# Swapping side chains on a nanobody against a DUF3343 protein

The surface this nanobody covers is an exposed stretch of β-strand with helices on either side, offering backbone hydrogen bonds, aromatic and aliphatic side chains, and scattered charges. It belongs to a DUF3343 domain-containing protein from Eubacteriales.

Target sequence: MSECYLSLVSLTYAYKAKESLRRRGISCRIVYTPEHLHTRGCGYSVAVQGDCERAARVLRQDGIKILN

Starting nanobody: DVQLVESGGGLVQPGGSLRLSCAASGFTFSSYVMGWFRQAPGKEREFIGAIDRSGDDTYYADSEQGRFTISRDNSKNTLYLQMNSLRPEDTAVYYCAKLPNRPVEVDEPSSYDYWGQGTLVTVSS

Predicted starting complex, target first:
């Protein structure tokens, strides 16, 4: 299984994203990527194992913006 | 010489509050994400939460249901943990830790490159 990274606008929204996914049975990890290694946002992502498209749909349905 | 020094631990009654401080030196404090962890006797180090470089955003472990608040004062190079509604299960050594500027998991102890010595919090009647 591969991991995908869904980038969020802030640490607060990364937490909201993790809670949104958890409610739908999707586990994930919050990952920090420093500013010099990314071009947008504050460098926070959720790393999701496997079903990346489902995770992205869940976040969009909850009104959580994904930057990538 | 990166140093992190926790203070503010002690004995408190159930339902009480404590505010922990973490004094940072030897690095540009405002440039790093910081985290709080705790370790109860016989248990692994447990993530409490993290705070972004500016102090505007926080992330808390699922187990911390709104009782703890992390803050920082970048002008004083100090990280804080406000703990409310304390319970005997909160008895542990509390650590502050520095997250490096590289891609790492925010809630993993192995992601943090420097640690304080810890401050003991005991919650008991």
């Amino acid at each position: 299984m591969s991991e995908c990274y869904l980038s969020l606008v802030s640490l607060t929204y990364a937490y909201k994203a993790k809670e949104s996914l958890r409610r739908r049975g999707i586990s994930c990890r919050i990952v920090y990527t420093p500013e010099h290694l990314h071009t947008r946002g504050c460098g926070y992502s959720v790393a999701v194992q496997g079903d990346c498209e489902r995770a992205a749909r869940v976040l969009r349905q909850d009104g959580i913006k994904i930057l990538n | 010489d990166v140093q992190l020094v926790e203070s503010g631990g002690g004995l408190v009654q159930p339902g009480g509050s404590l505010r922990l401080s973490c004094a940072a030196s030897g690095f540009t404090f405002s440039s790093y994400v910081m985290g709080w962890f705790r370790q109860a006797p016989g248990k692994e180090r447990e993530f409490i939460g993290a705070i972004d470089r500016s102090g505007d955003d926080t992330y808390y472990a699922d187990s911390e249901q709104g009782r703890f608040t992390i803050s920082r004062d970048n002008s004083k190079n100090t990280l804080y943990l406000q703990m409310n509604s304390l319970r005997p299960e909160d008895t542990a050594v509390y650590y502050c830790a520095k997250l490096p500027n590289r891609p790492v998991e925010v809630d993993e102890p192995s992601s943090y490159d420097y640690w304080g010595q810890g401050t003991l919090v005991t919650v008991s009647s």

At the start, CDR3 residues V104 and V106 pair backbone to backbone with target Y32 and I30, while D57 and Y59 in CDR2 rest against target L11. Binder R53, E105 and D107 form salt bridges with target E35, R29 and K18, respectively.

Every structure and every verdict on binding here comes from prediction, not measurement. Each variant makes one swap in the working design, meaning the best nanobody so far.

## V to I at position 104

Against the target, V to I at position 104 makes for a worse predicted binder. The valine, in CDR3, shares a backbone hydrogen bond with target Y32, and with isoleucine the complex cannot be placed reliably. Isoleucine has the same backbone groups, so its extra carbon may be crowding the strand pairing. V104 stays.

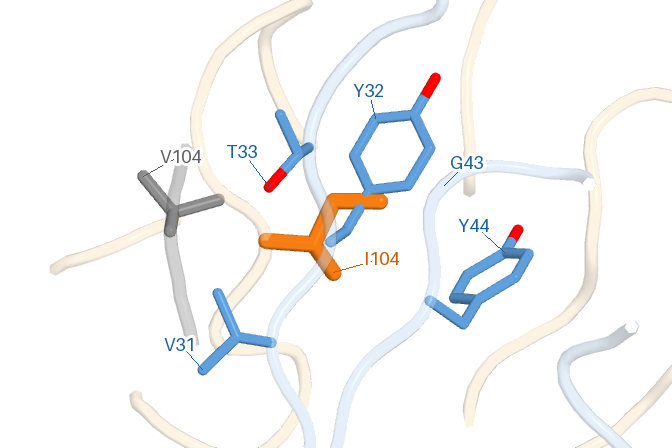
V to I at position 104, laid onto the earlier pose, with the old side chain gray, the new one orange, and target residues including V31, Y32 and Y44 blue. Only one of the repeated predictions is pictured each time, with dashes for its possible hydrogen bonds; a bond that most other predictions lack is treated as absent in the text.

## P to I at position 103

Set P to I at position 103 against the working design, and the predicted advantage goes to the variant. The CDR3 proline touches target T33 and L37. Isoleucine keeps both and adds target P34, while binder N101 gains a hydrogen bond to target Y32. A larger, branched hydrocarbon probably covers this mostly nonpolar patch better. I103 is carried forward.

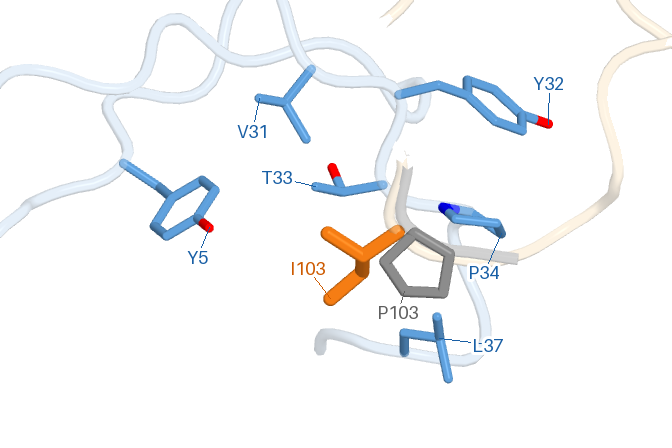
P to I at position 103, with target T33, P34 and L37.

## P to W at position 100

Predicted affinity after P to W at position 100 turns out lower. This CDR3 proline only grazes target Y32, and tryptophan finds no lasting contact at all.

The pose also moves. Binder R53 and R102 pick up contacts with target Y32, and binder T58 with target T12, but binder Y59 comes off target I30 and binder L99 off target Y32. Proline may therefore matter mainly for the loop's shape, and it stays.

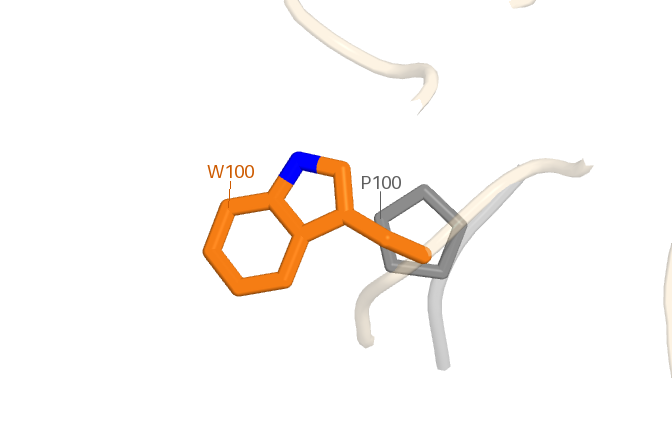
P to W at position 100, with the old binder laid onto the new pose.

## D to W at position 107

Modelled binding with D to W at position 107 worsens sharply. In the working design this CDR3 aspartate only just reaches target K18, and the variant has no dependable pose. Losing a negative charge near the lysine could be responsible, as could the bulk of the indole ring. D107 remains.

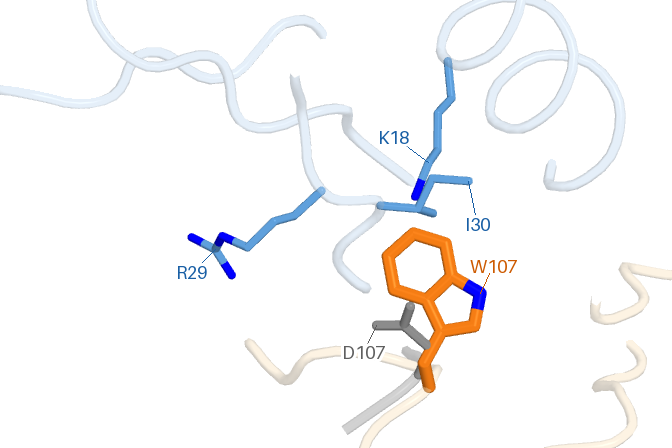
D to W at position 107, with target K18, R29 and I30.

## D to N at position 57

Following D to N at position 57, the complex shows impaired binding in the prediction. Both versions of this CDR2 residue lie against target L11 and T12 and hydrogen-bond to T12, so the contacts don't explain the loss. Perhaps a charged carboxylate is a better hydrogen-bond acceptor here than a neutral amide. D57 is kept.

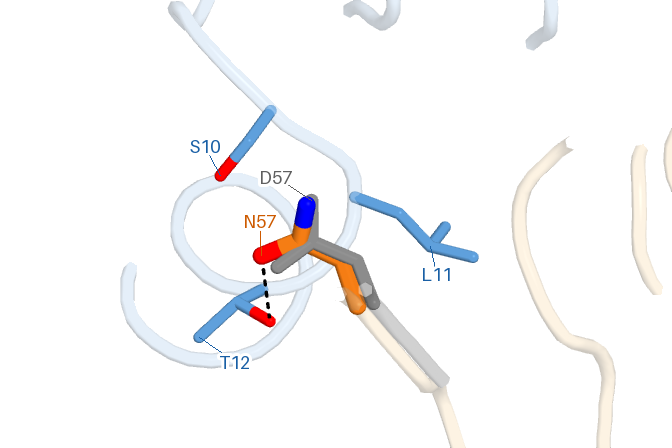
D to N at position 57, with target S10, L11 and T12.

## D to V at position 52

With D to V at position 52, expected affinity is badly compromised. The CDR2 aspartate makes only glancing contact with target L11 and Y44. Valine might seem to suit those neighbours, yet no convincing binding mode emerges. The aspartate's polarity or shape may support the loop, and the swap is dropped.

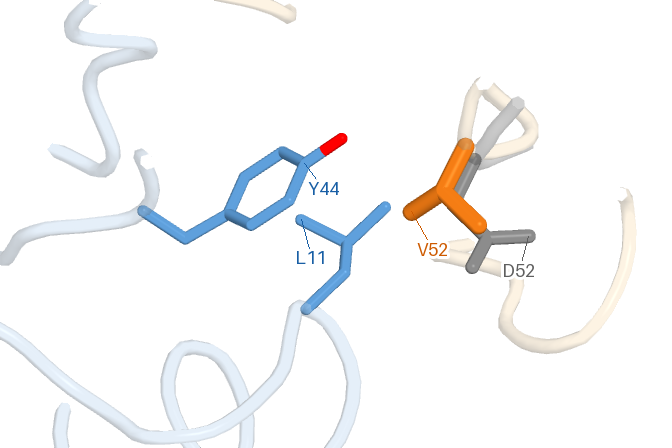
D to V at position 52, with target L11 and Y44.

## D to F at position 57

D to F at position 57 makes for a far worse predicted binder, whose position on the target is uncertain. Phenylalanine cannot reproduce the aspartate's side-chain hydrogen bond to target T12, and may be too large beside target L11. Together with the asparagine result, this suggests a need for a small acid. D57 stays.

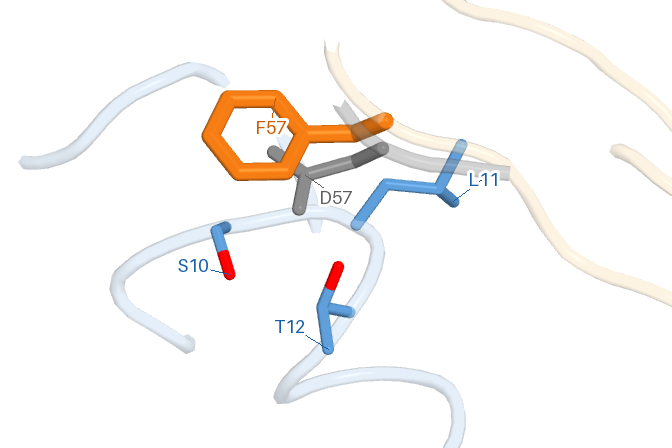
D to F at position 57, with target S10, L11 and T12.

## I to A at position 103

Between I to A at position 103 and the working design, the working design has a large predicted advantage and is retained. Isoleucine spans target T33, P34 and L37, whereas the alanine variant yields no trustworthy complex. The order of isoleucine, then proline, then alanine fits a patch that rewards hydrophobic coverage.

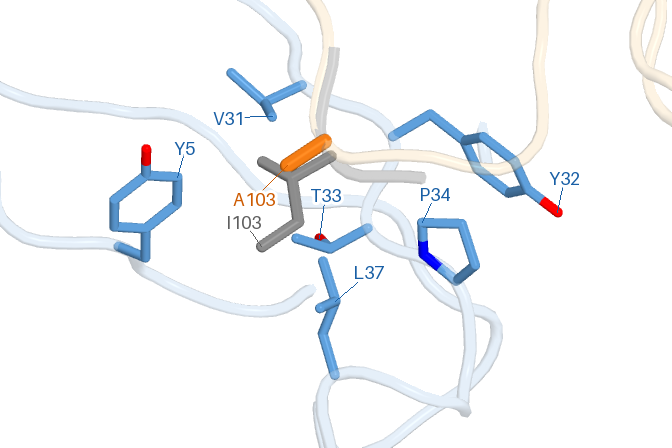
I to A at position 103, with target T33, P34 and L37.

## D to E at position 52

Computed affinity after D to E at position 52 turns out much lower. The aspartate brushes target L11 and Y44, and the glutamate model is too uncertain to read contacts from. Since the charge is the same, the extra methylene is the likely problem. D52 remains.

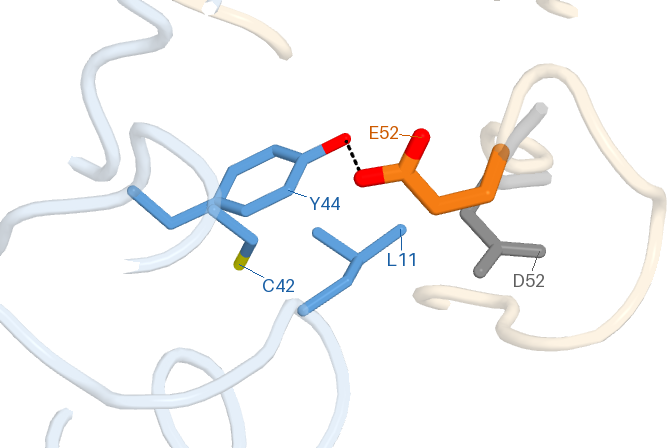
D to E at position 52, with target L11, C42 and Y44.

## G to S at position 55

Predicted binding with G to S at position 55 improves. Neither residue keeps in touch with the target, and binder I103 even loses its contact with target L37, so the interface offers no explanation. Serine is less flexible than glycine and might steady CDR2. S55 joins the working design.

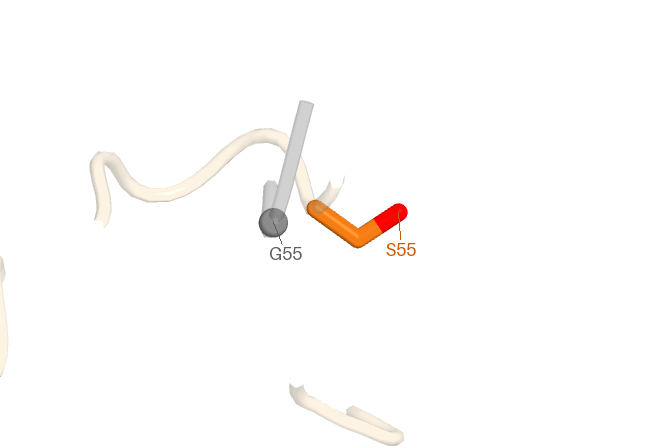
G to S at position 55, with no target residue near enough to draw.

## V to P at position 33

Following V to P at position 33, the modelled complex shows improved binding. This CDR1 position sits against target Y32 before and after, and the differences appear elsewhere. Binder D52 settles against target L11, binder I103 regains target L37, and binder N101 moves its hydrogen bond from target Y32 to target H36. Proline's rigid ring may help seat the neighbouring loops while preserving the tyrosine contact. P33 is carried forward.

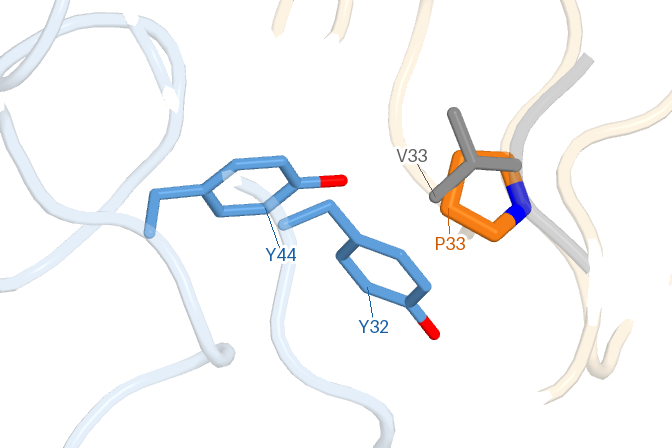
V to P at position 33, with target Y32 and Y44.

## R to K at position 102

With R to K at position 102, expected affinity is essentially unaltered. Both side chains just skim target Y32 and P34, which fits a CDR3 position where the form of the positive group matters little. The working design keeps R102.

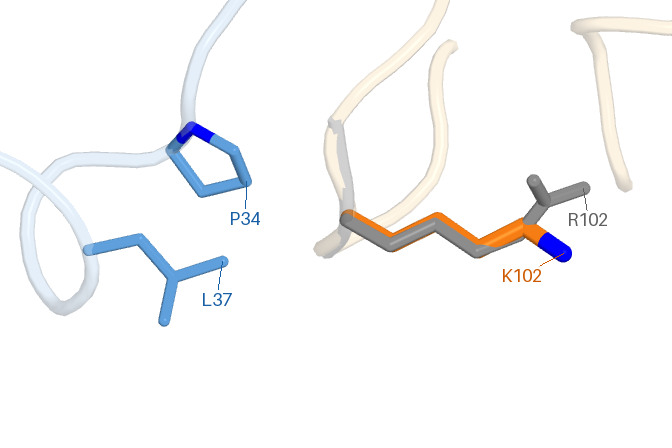
R to K at position 102, with target P34 and L37.

## D to Y at position 52

Against the target, D to Y at position 52 is predicted to make a far worse binder. By now the aspartate nestles against target L11 and Y44 and hydrogen-bonds to Y44. Tyrosine leaves the docking unresolved, plausibly because its ring overfills that space. As with valine and glutamate, the result points to a need for a short polar group. D52 stays.

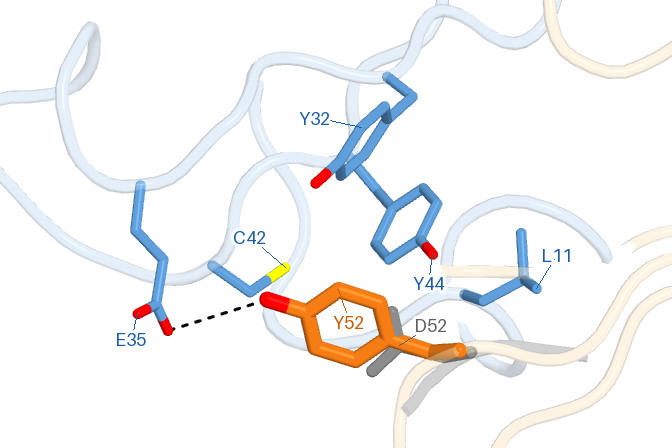
D to Y at position 52, with target L11, Y32 and Y44.

## N to F at position 101

Compare N to F at position 101 with the working design, and predicted binding favors the working design. The CDR3 asparagine leans on target H36 and hydrogen-bonds to it, while phenylalanine lies against target P34 instead. Binder Q65 gains a hydrogen bond to target Y15 and binder V106 reaches target V31, but these apparently don't make up for leaving the histidine. N101 is retained.

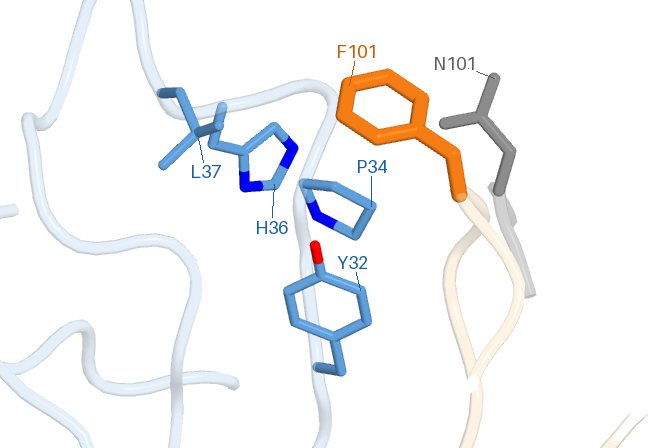
N to F at position 101, with target P34 and H36.

## A to L at position 50

Predicted affinity after A to L at position 50 turns out lower. The CDR2 alanine hardly reaches target L11, and leucine makes full contact with it. Binder D62 also gains a salt bridge to target K18, and binder V106 a contact with target V31.

Meanwhile, binder D52 loses target L11, binder D57 loses target S10, and binder T58 loses its backbone hydrogen bond to target T12. The larger side chain seems to pry the rest of CDR2 away. A50 stays.

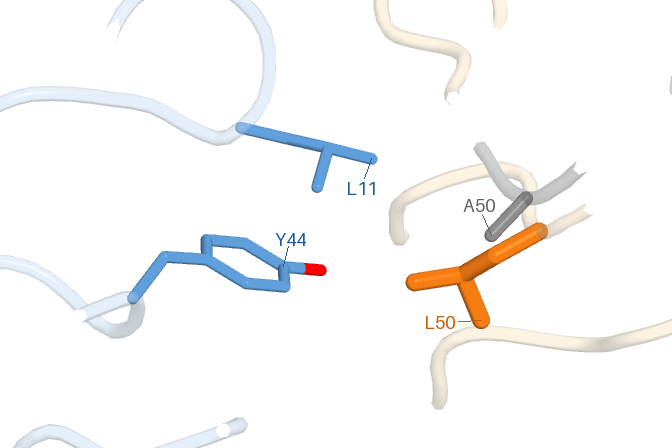
A to L at position 50, with target L11 and Y44.

## N to T at position 101

Computed binding with N to T at position 101 worsens. Like phenylalanine, threonine touches target P34 and gives up the hydrogen bond to target H36. Binder I103 also slips off target L37. Polarity alone seems insufficient without asparagine's reach and geometry, and N101 remains.

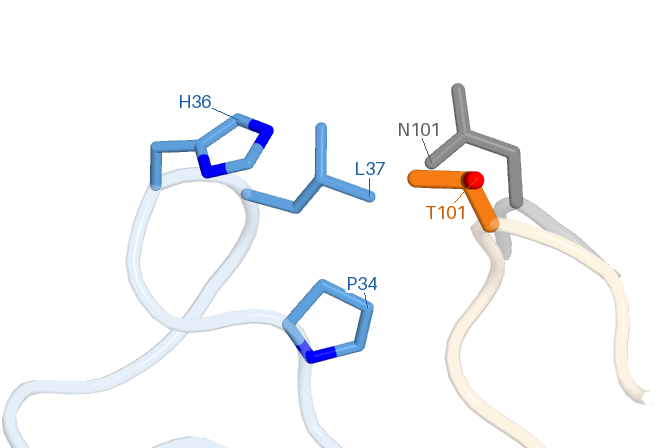
N to T at position 101, with target P34, H36 and L37.

## The resulting design and what the target wants

The best design combines P to I at position 103, G to S at position 55 and V to P at position 33. It is predicted to bind far better than the start, with a confidently modelled interface.

Final nanobody: DVQLVESGGGLVQPGGSLRLSCAASGFTFSSYPMGWFRQAPGKEREFIGAIDRSSDDTYYADSEQGRFTISRDNSKNTLYLQMNSLRPEDTAVYYCAKLPNRIVEVDEPSSYDYWGQGTLVTVSS

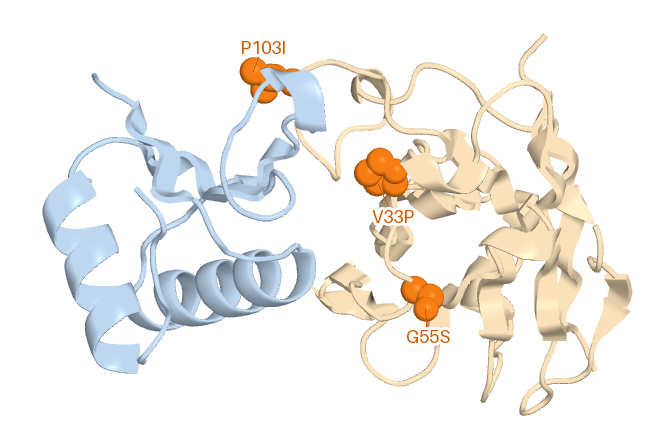
The whole final complex, with the target pale blue, the binder pale orange, and the changed side chains P33, S55 and I103 as orange spheres.

The predictions favor a binder that pairs with the target strand through V104 and V106 and surrounds target Y32 with those valines, P33 and L99. In CDR3 they also favor a sizeable aliphatic side chain at 103 for target T33 and L37, and asparagine at 101 for target H36.

In CDR2 they favor short acids, with D52 hydrogen-bonded to target Y44 and D57 to target T12, along with a small residue at 50 and serine over glycine at 55. Binder Y59 covers target L11, Y15 and I30, and binder R53, D62, E105 and D107 make salt bridges, although of these five only position 107 is tested.

The swaps to avoid, going by the predictions, are those that add bulk at 50, 52 or 104, shrink 103, remove the acid at 57, break the hydrogen bond at 101, or put tryptophan at 100 or 107. Light contact with this target does not mean a position is free to change.